Scientist: The target is an AraC-like DNA-binding protein, possibly just one domain of it: MKQSISLNAARAFIEAHFDEPVTLAQLAALSALSVSRFATVFRQQYGSSPYRYLCGLRIQRAQTLLLEGMPGSVVATEVGFFDQSHFGRHFKRCCGMTPSMFIARAGANAEKQGGAGQATAPRSASAITSSC

The starting design is a 78-residue minibinder: QEELDEKDLKKYAKKFKKLMKKHPKEFARFLRRRGSSAAYELALAAASEAAVTVFFEFLWFLEPQGVDDEDLDDFYSP

Predicted structure:
Amino acid sequence: MKQSISLNAARAFIEAHFDEPVTLAQLAALSALSVSRFATVFRQQYGSSPYRYLCGLRIQRAQTLLLEGMPGSVVATEVGFFDQSHFGRHFKRCCGMTPSMFIARAGANAEKQGGAGQATAPRSASAITSSC
Amino acid sequence: QEELDEKDLKKYAKKFKKLMKKHPKEFARFLRRRGSSAAYELALAAASEAAVTVFFEFLWFLEPQGVDDEDLDDFYSP
């Protein structure tokens, strides 16, 4: 009945420390659960493993850093991956495209918006149809 | 007092053996990183809280390796 309170501490820790080494034992201890129970309950509640949740946050931050021009090799370790190879695999899995393709796609969009363009045609970002 | 669920411990022990057989190179690498034969002994003993802890730690080790997501997802549930 009160299991959500235990997971909140682990979730908050992941959100605050995703760019550092994180261990499963540490998250379980924050939840006052054994490692086995933590992993099981976390997946039941969030629909993904604790690692996948952590990875998702790392990839979200990576997207921001890539758009700011940070090289992919630097981004990989900056957001907590061991190396660029691990980063690339998880980025493609999460985003459906490589970091290079992501940057190229974003660059094309930025050119259309023309950073200083006075003719800011209303794109209507309707592509963000957040009907959810 | 909460007691350990022996059914789940046994299910995870079976899954641990399966996971080791699927990823023998990664398991060898995992053991080297731990620097401890205790993980190997726990995996062989099976059906204990300590063994299931090592099982989930091995899953955590595998995730960055980029192994097939579908295979790993099956191992997170009893």

How does it sit?

Colleague: All structures and outcomes here are computed predictions, not measurements. The binder's fourth helix supplies most of the interface. Its Trp60 nestles among target Val22, Leu24, Pro50, Tyr51 and Leu54, while its Phe56 rests on target Ser36 and Ala39. Binder Glu63, Asp69 and Asp73 form salt bridges with target arginines.

Scientist: What comes of the first step, E2N+P64Q?

Colleague: It is a far better predicted binder and becomes the running best. Binder residue 2 leaves target Arg37 to hydrogen-bond with target Ala32 and Ser34. Binder Gln64 stays against target Tyr51 but loses a backbone bond to target His86. Replacing proline may suit the helix, though neither mutation is tested alone.

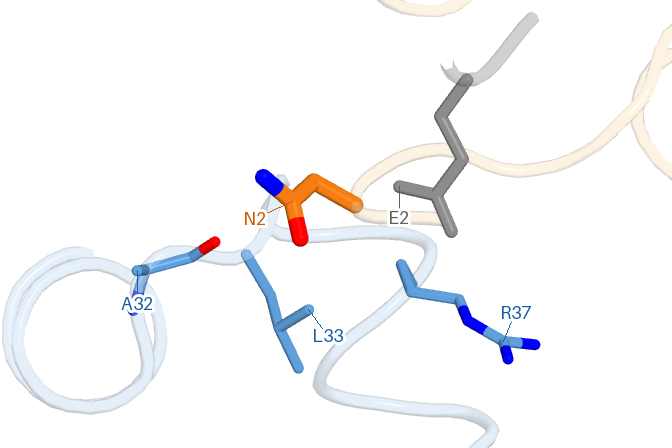
E2N near target Ala32, Leu33 and Arg37 (blue), with the old side chain gray, the new one orange and the old binder overlaid on the new pose. Each close-up shows one of several predicted models, with close polar atoms joined by dashes; the description keeps to bonds found in a majority of the models.

Scientist: Building on that, N2M+Q65G+D73S+Y76E?

Colleague: Predicted binding is about the same, so the running best stays. Binder Met2 and Gly65 keep hydrogen bonds that need only their backbones. Binder Ser73 loses the salt bridge to target Arg52, while binder Glu76 gains one to target Arg43, perhaps compensating.

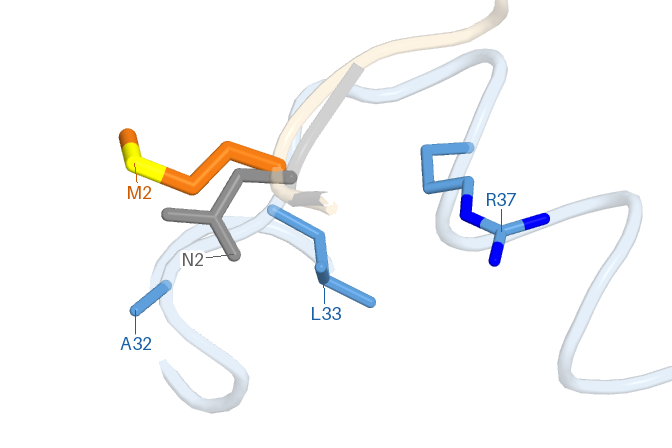
N2M beside target Ala32, Leu33 and Arg37.

Scientist: And V52H+T53Q+W60I+D73W?

Colleague: That underperforms badly in silico. The binder cannot be placed reliably, so there are no new contacts to compare. Isoleucine may be too small for the pocket that binder Trp60 fills, but any of the four mutations could contribute.

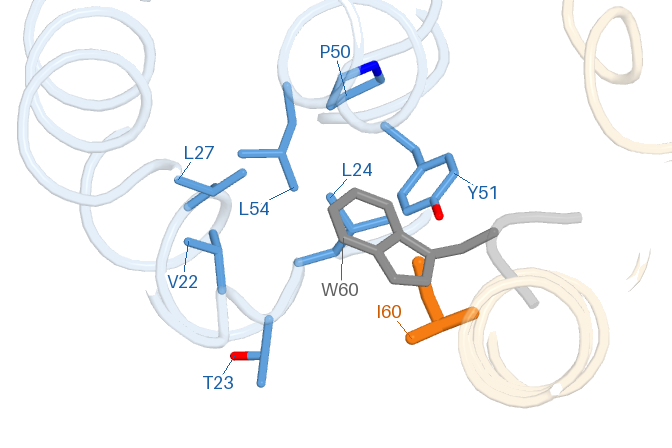
W60I among target Val22, Leu24, Pro50, Tyr51 and Leu54.

Scientist: What about Q1M+L4P+Q64Y+D73L?

Colleague: The modelled interaction is essentially unchanged, and the mutations are not kept. Binder Tyr64 adds packing against target His86, and binder Leu73 trades a salt bridge for packing around target Arg43 and Arg52. The binder's N-terminus loses its bonds to target Ser34, possibly cancelling any gain.

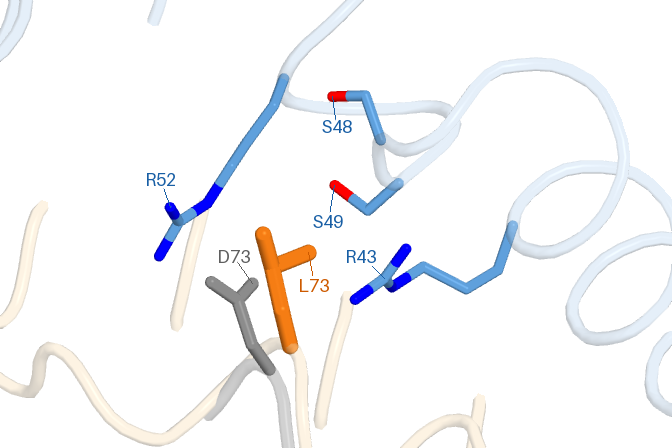
D73L with target Arg43, Ser48, Ser49 and Arg52.

Scientist: How does Q65Y+D68K fare?

Colleague: It is a poorer predicted binder. Binder Tyr65 retains the backbone bond to target Arg89, and binder residue 68 loses only a glancing contact with target Arg93. The contacts explain little, though added positive charge may be unwelcome near these arginines.

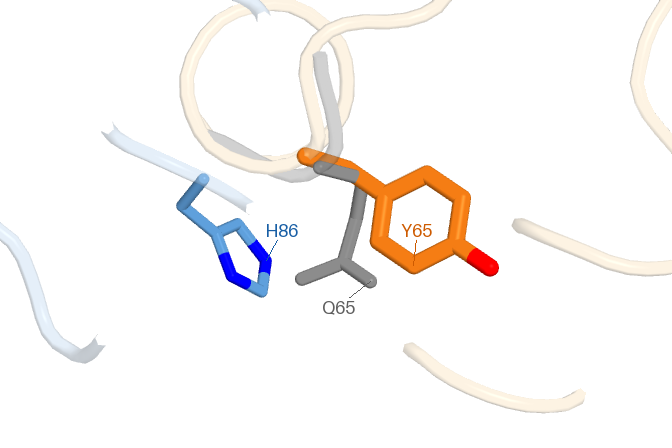
Q65Y beside target His86.

Scientist: What does D8E+Y12F+Q65E+D73E do?

Colleague: The modelled interaction gets stronger, making this the running best. Where binder Asp73 bridges only to target Arg52, the longer Glu73 also reaches target Arg43 and Ser48. Binder Glu65 adds a hydrogen bond to target His86. Binder Phe12 rests on target Thr40 just like the tyrosine, and binder Glu8 grazes target Arg37. The new polar contacts plausibly help, but the gain belongs to the set.

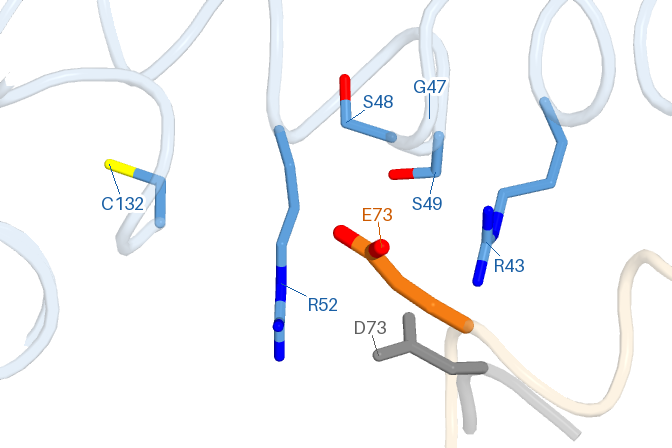
D73E with target Arg43, Ser48, Ser49 and Arg52.

Scientist: From that design, E49Q+S77N?

Colleague: It is expected to be a weaker binder. Binder Glu49 hydrogen-bonds to target Ser34 and Ser36, whereas the neutral glutamine holds neither here. The binder's N-terminus also loosens, while its Asn77 only brushes target Arg43.

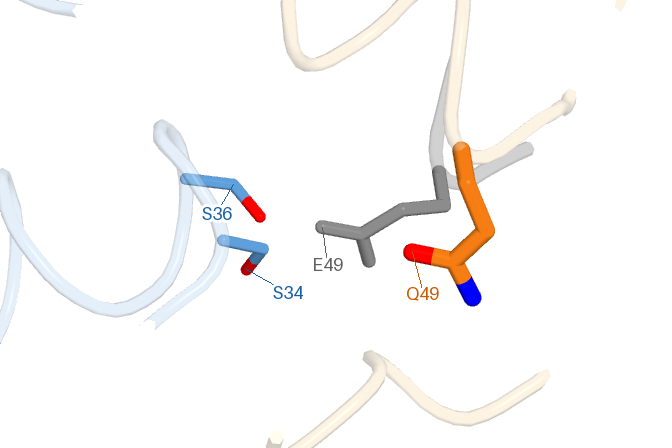
E49Q beside target Ser34 and Ser36.

Scientist: What happens with Y40F+W60M+E65Q+E73D?

Colleague: The modelled interaction gets much weaker. Binder Met60 lies against only target Leu24 and Tyr51, giving up the rest of the hydrophobic pocket that tryptophan's broad ring covers. Binder Gln65 loses the bonds to target His86 and Arg89, and binder Asp73 lets go of target Arg43. Binder residue 40 is off the interface either way. The underfilled pocket is a likely cause, though this step doesn't isolate it.

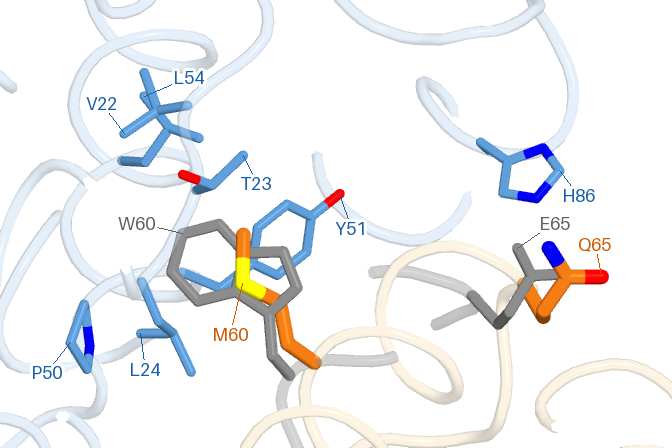
W60M and E65Q with target Val22, Leu24, Pro50, Tyr51, Leu54 and His86.

Scientist: And D5S+E49Q?

Colleague: It performs about equally in silico, leaving the running best in place. Binder Gln49 again loses the serine bonds, though it still skims target Ser36. Binder Ser5 hardly reaches target Arg37, but binder Asn2 rearranges against target Ser34, which might offset the loss.

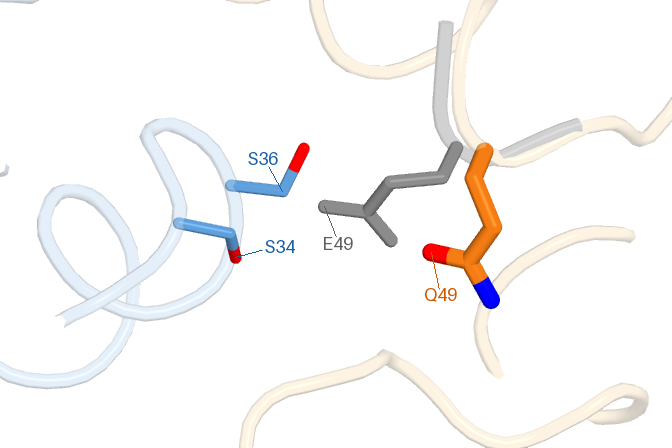
E49Q near target Ser34 and Ser36.

Scientist: Suppose the pair is A43K+E49Q.

Colleague: Then it is a poorer predicted binder. Binder residue 43 has no lasting contact with the target as alanine or lysine. Binder Gln49 releases target Ser34 and Ser36, and binder Gln1, Asn2 and Thr53 lose backbone bonds to the same stretch, suggesting that this whole edge of the interface loosens.

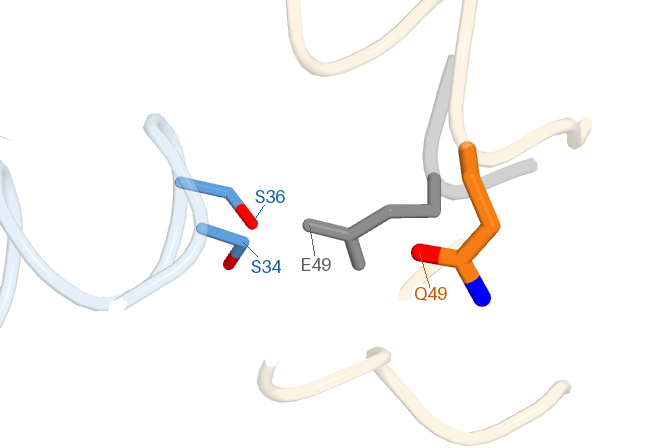
E49Q with target Ser34 and Ser36.

Scientist: How about E49Q+T53D?

Colleague: Expected binding hardly moves, and the running best holds. This time binder Gln49 keeps both serine bonds, so they don't appear to require a charge. Binder Asp53, like the threonine, sits against target Val35 and hydrogen-bonds to target Ser36. Keeping contact with these serines may matter more than which residue provides it.

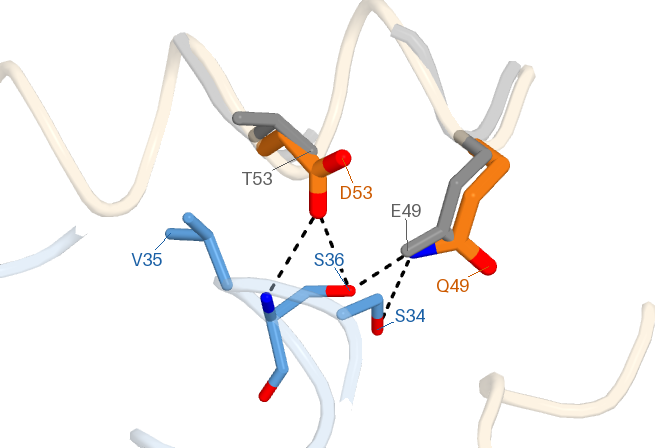
T53D and E49Q beside target Ser34, Val35 and Ser36.

Scientist: Where does E3L+S77N land?

Colleague: It underperforms the running best in silico. Binder residue 3 only skims target Ser34 and Arg37 before and after, and binder Asn77 just grazes target Arg43. The cost may be indirect, since binder Glu73 loses its salt bridge and backbone bond to that arginine.

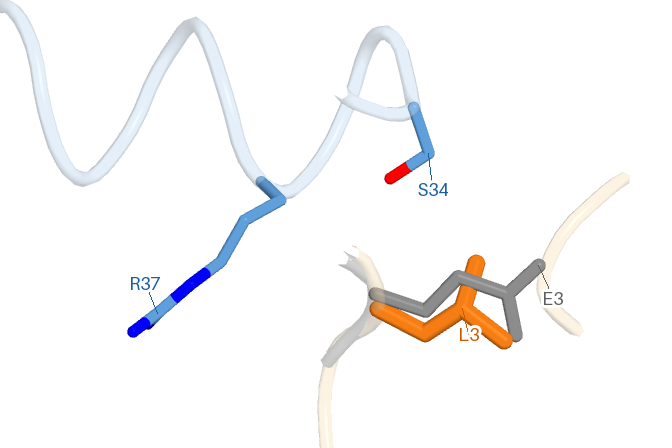
E3L near target Ser34 and Arg37.

Scientist: What is the effect of E8V+D68G?

Colleague: The modelled interaction weakens. Binder Val8 gives up a faint contact with target Arg37, and binder Gly68 gains an equally faint one with target Arg52. Elsewhere, binder Thr53 and Glu73 lose backbone bonds to the target. Removing two acids opposite an arginine-rich surface, or making the loop more flexible, could be responsible.

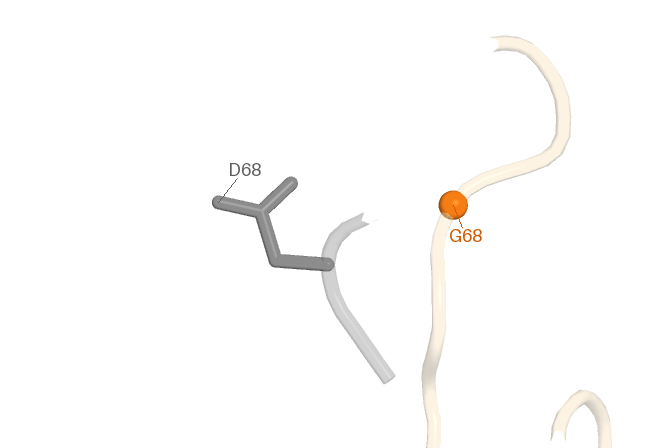
D68G, with the old binder overlaid on the new pose and no target residue near enough to draw.

Scientist: And the step T53D+E57Q+E65Q+E73D?

Colleague: That design is expected to bind more weakly. Binder Asp53 keeps hold of target Val35 and Ser36, and binder Gln57 remains at the fringe, by target Leu24. However, binder Gln65 loses the bond to target His86, and binder Asp73 bridges to target Arg43 but no longer to Arg52. Those two reversions are the likelier explanation.

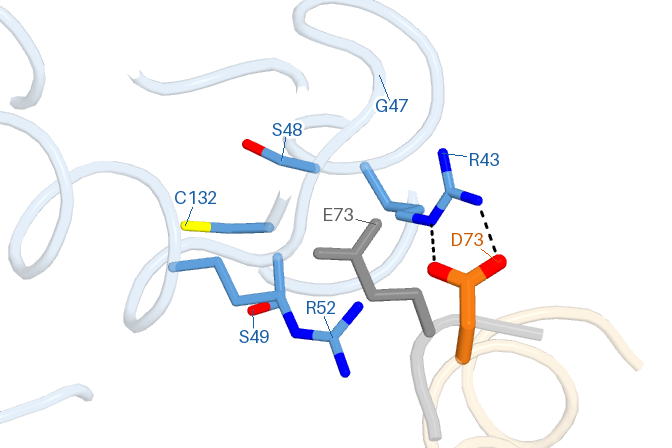
E73D with target Arg43, Ser48, Ser49 and Arg52.

Scientist: What about N2E+E73D?

Colleague: It is about as good a predicted binder, so the running best stands. Binder Glu2 leaves target Leu33 but preserves the backbone bonds to target Ser34. Binder Asp73 again bridges only to target Arg43, so spanning both arginines doesn't seem essential on its own.

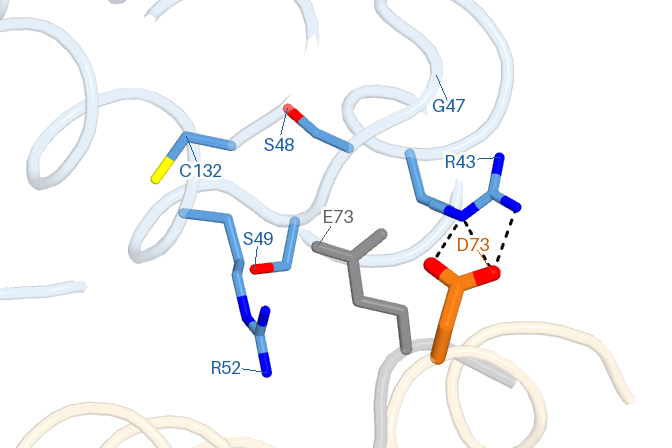
E73D near target Arg43, Ser48, Ser49 and Arg52.

Scientist: How does N2E+Q64D compare?

Colleague: It is a far poorer predicted binder. Binder Asp64 hydrogen-bonds to target Tyr51 and His86 but loses target Phe82 and His90. At the other end, binder Glu2, Leu4 and Phe12 lose their hold on the target. Because N2E is tolerated in the previous step, suspicion falls on Q64D or the combination. Aspartate is short and a poor helix former, which might unsettle the pose.

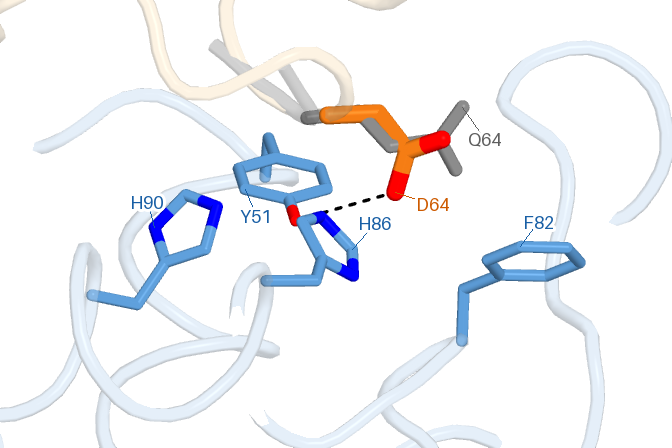
Q64D among target Tyr51, Phe82, His86 and His90.

Scientist: And E3L+T53D?

Colleague: It underperforms in silico. Binder Leu3 merely brushes target Arg37, and binder Asp53 still engages target Val35 and Ser36, but binder Asn2 loses its backbone bonds to target Ser34. Both steps containing E3L fare worse, hinting that the acid is useful there, although its own contacts don't show why.

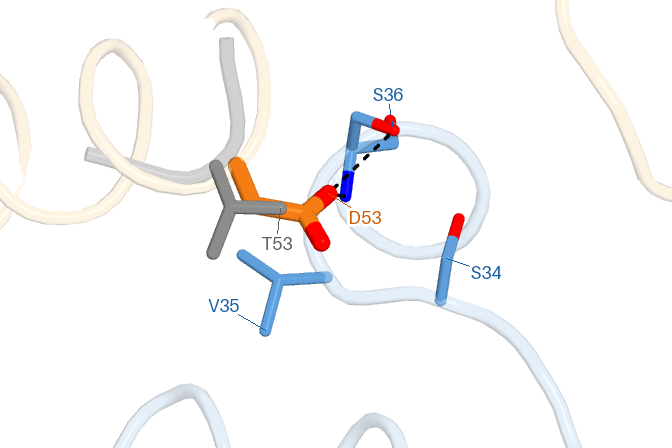
T53D beside target Ser34, Val35 and Ser36.

Scientist: Which design is best overall?

Colleague: The one from the sixth step, carrying E2N+D8E+Y12F+P64Q+Q65E+D73E. It is a far better predicted binder than the start, with a confidently modelled interface. Its sequence is: QNELDEKELKKFAKKFKKLMKKHPKEFARFLRRRGSSAAYELALAAASEAAVTVFFEFLWFLEQEGVDDEDLEDFYSP

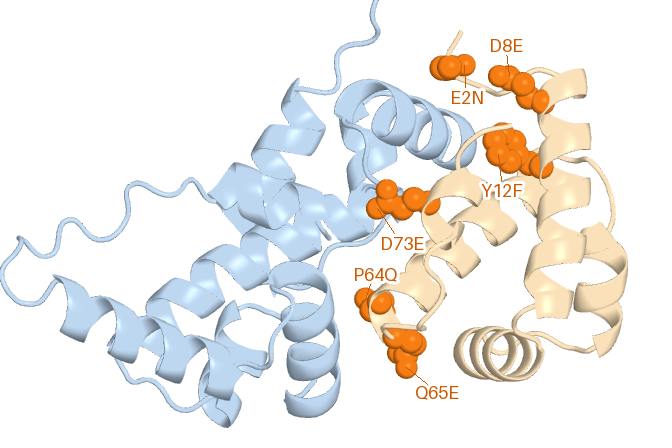
The whole final complex, with the target pale blue, the binder pale orange and the side chains that differ from the start as orange spheres.

Scientist: So what does this target want from a binder?

Colleague: The predictions favor a large aromatic anchor, binder Trp60, in the pocket around target Leu24, Pro50, Tyr51 and Leu54, with binder Phe56 and Tyr76 packing nearby. On one flank, they favor hydrogen bonds to target Ser34 and Ser36, from polar side chains at binder positions 49 and 53 and from the N-terminal backbone. Elsewhere they favor acids: binder Glu63 and Glu73 facing target Arg52 and Arg43, and binder Glu65 at target His86. Binder position 64 suits glutamine against target Tyr51 and seems to tolerate tyrosine.

The largest predicted losses come in steps that shrink binder Trp60 or put aspartate at binder position 64. Removing the acids at binder positions 3 or 68 also accompanies weaker predicted binding. Since every step combines mutations, these preferences for single positions remain inferences.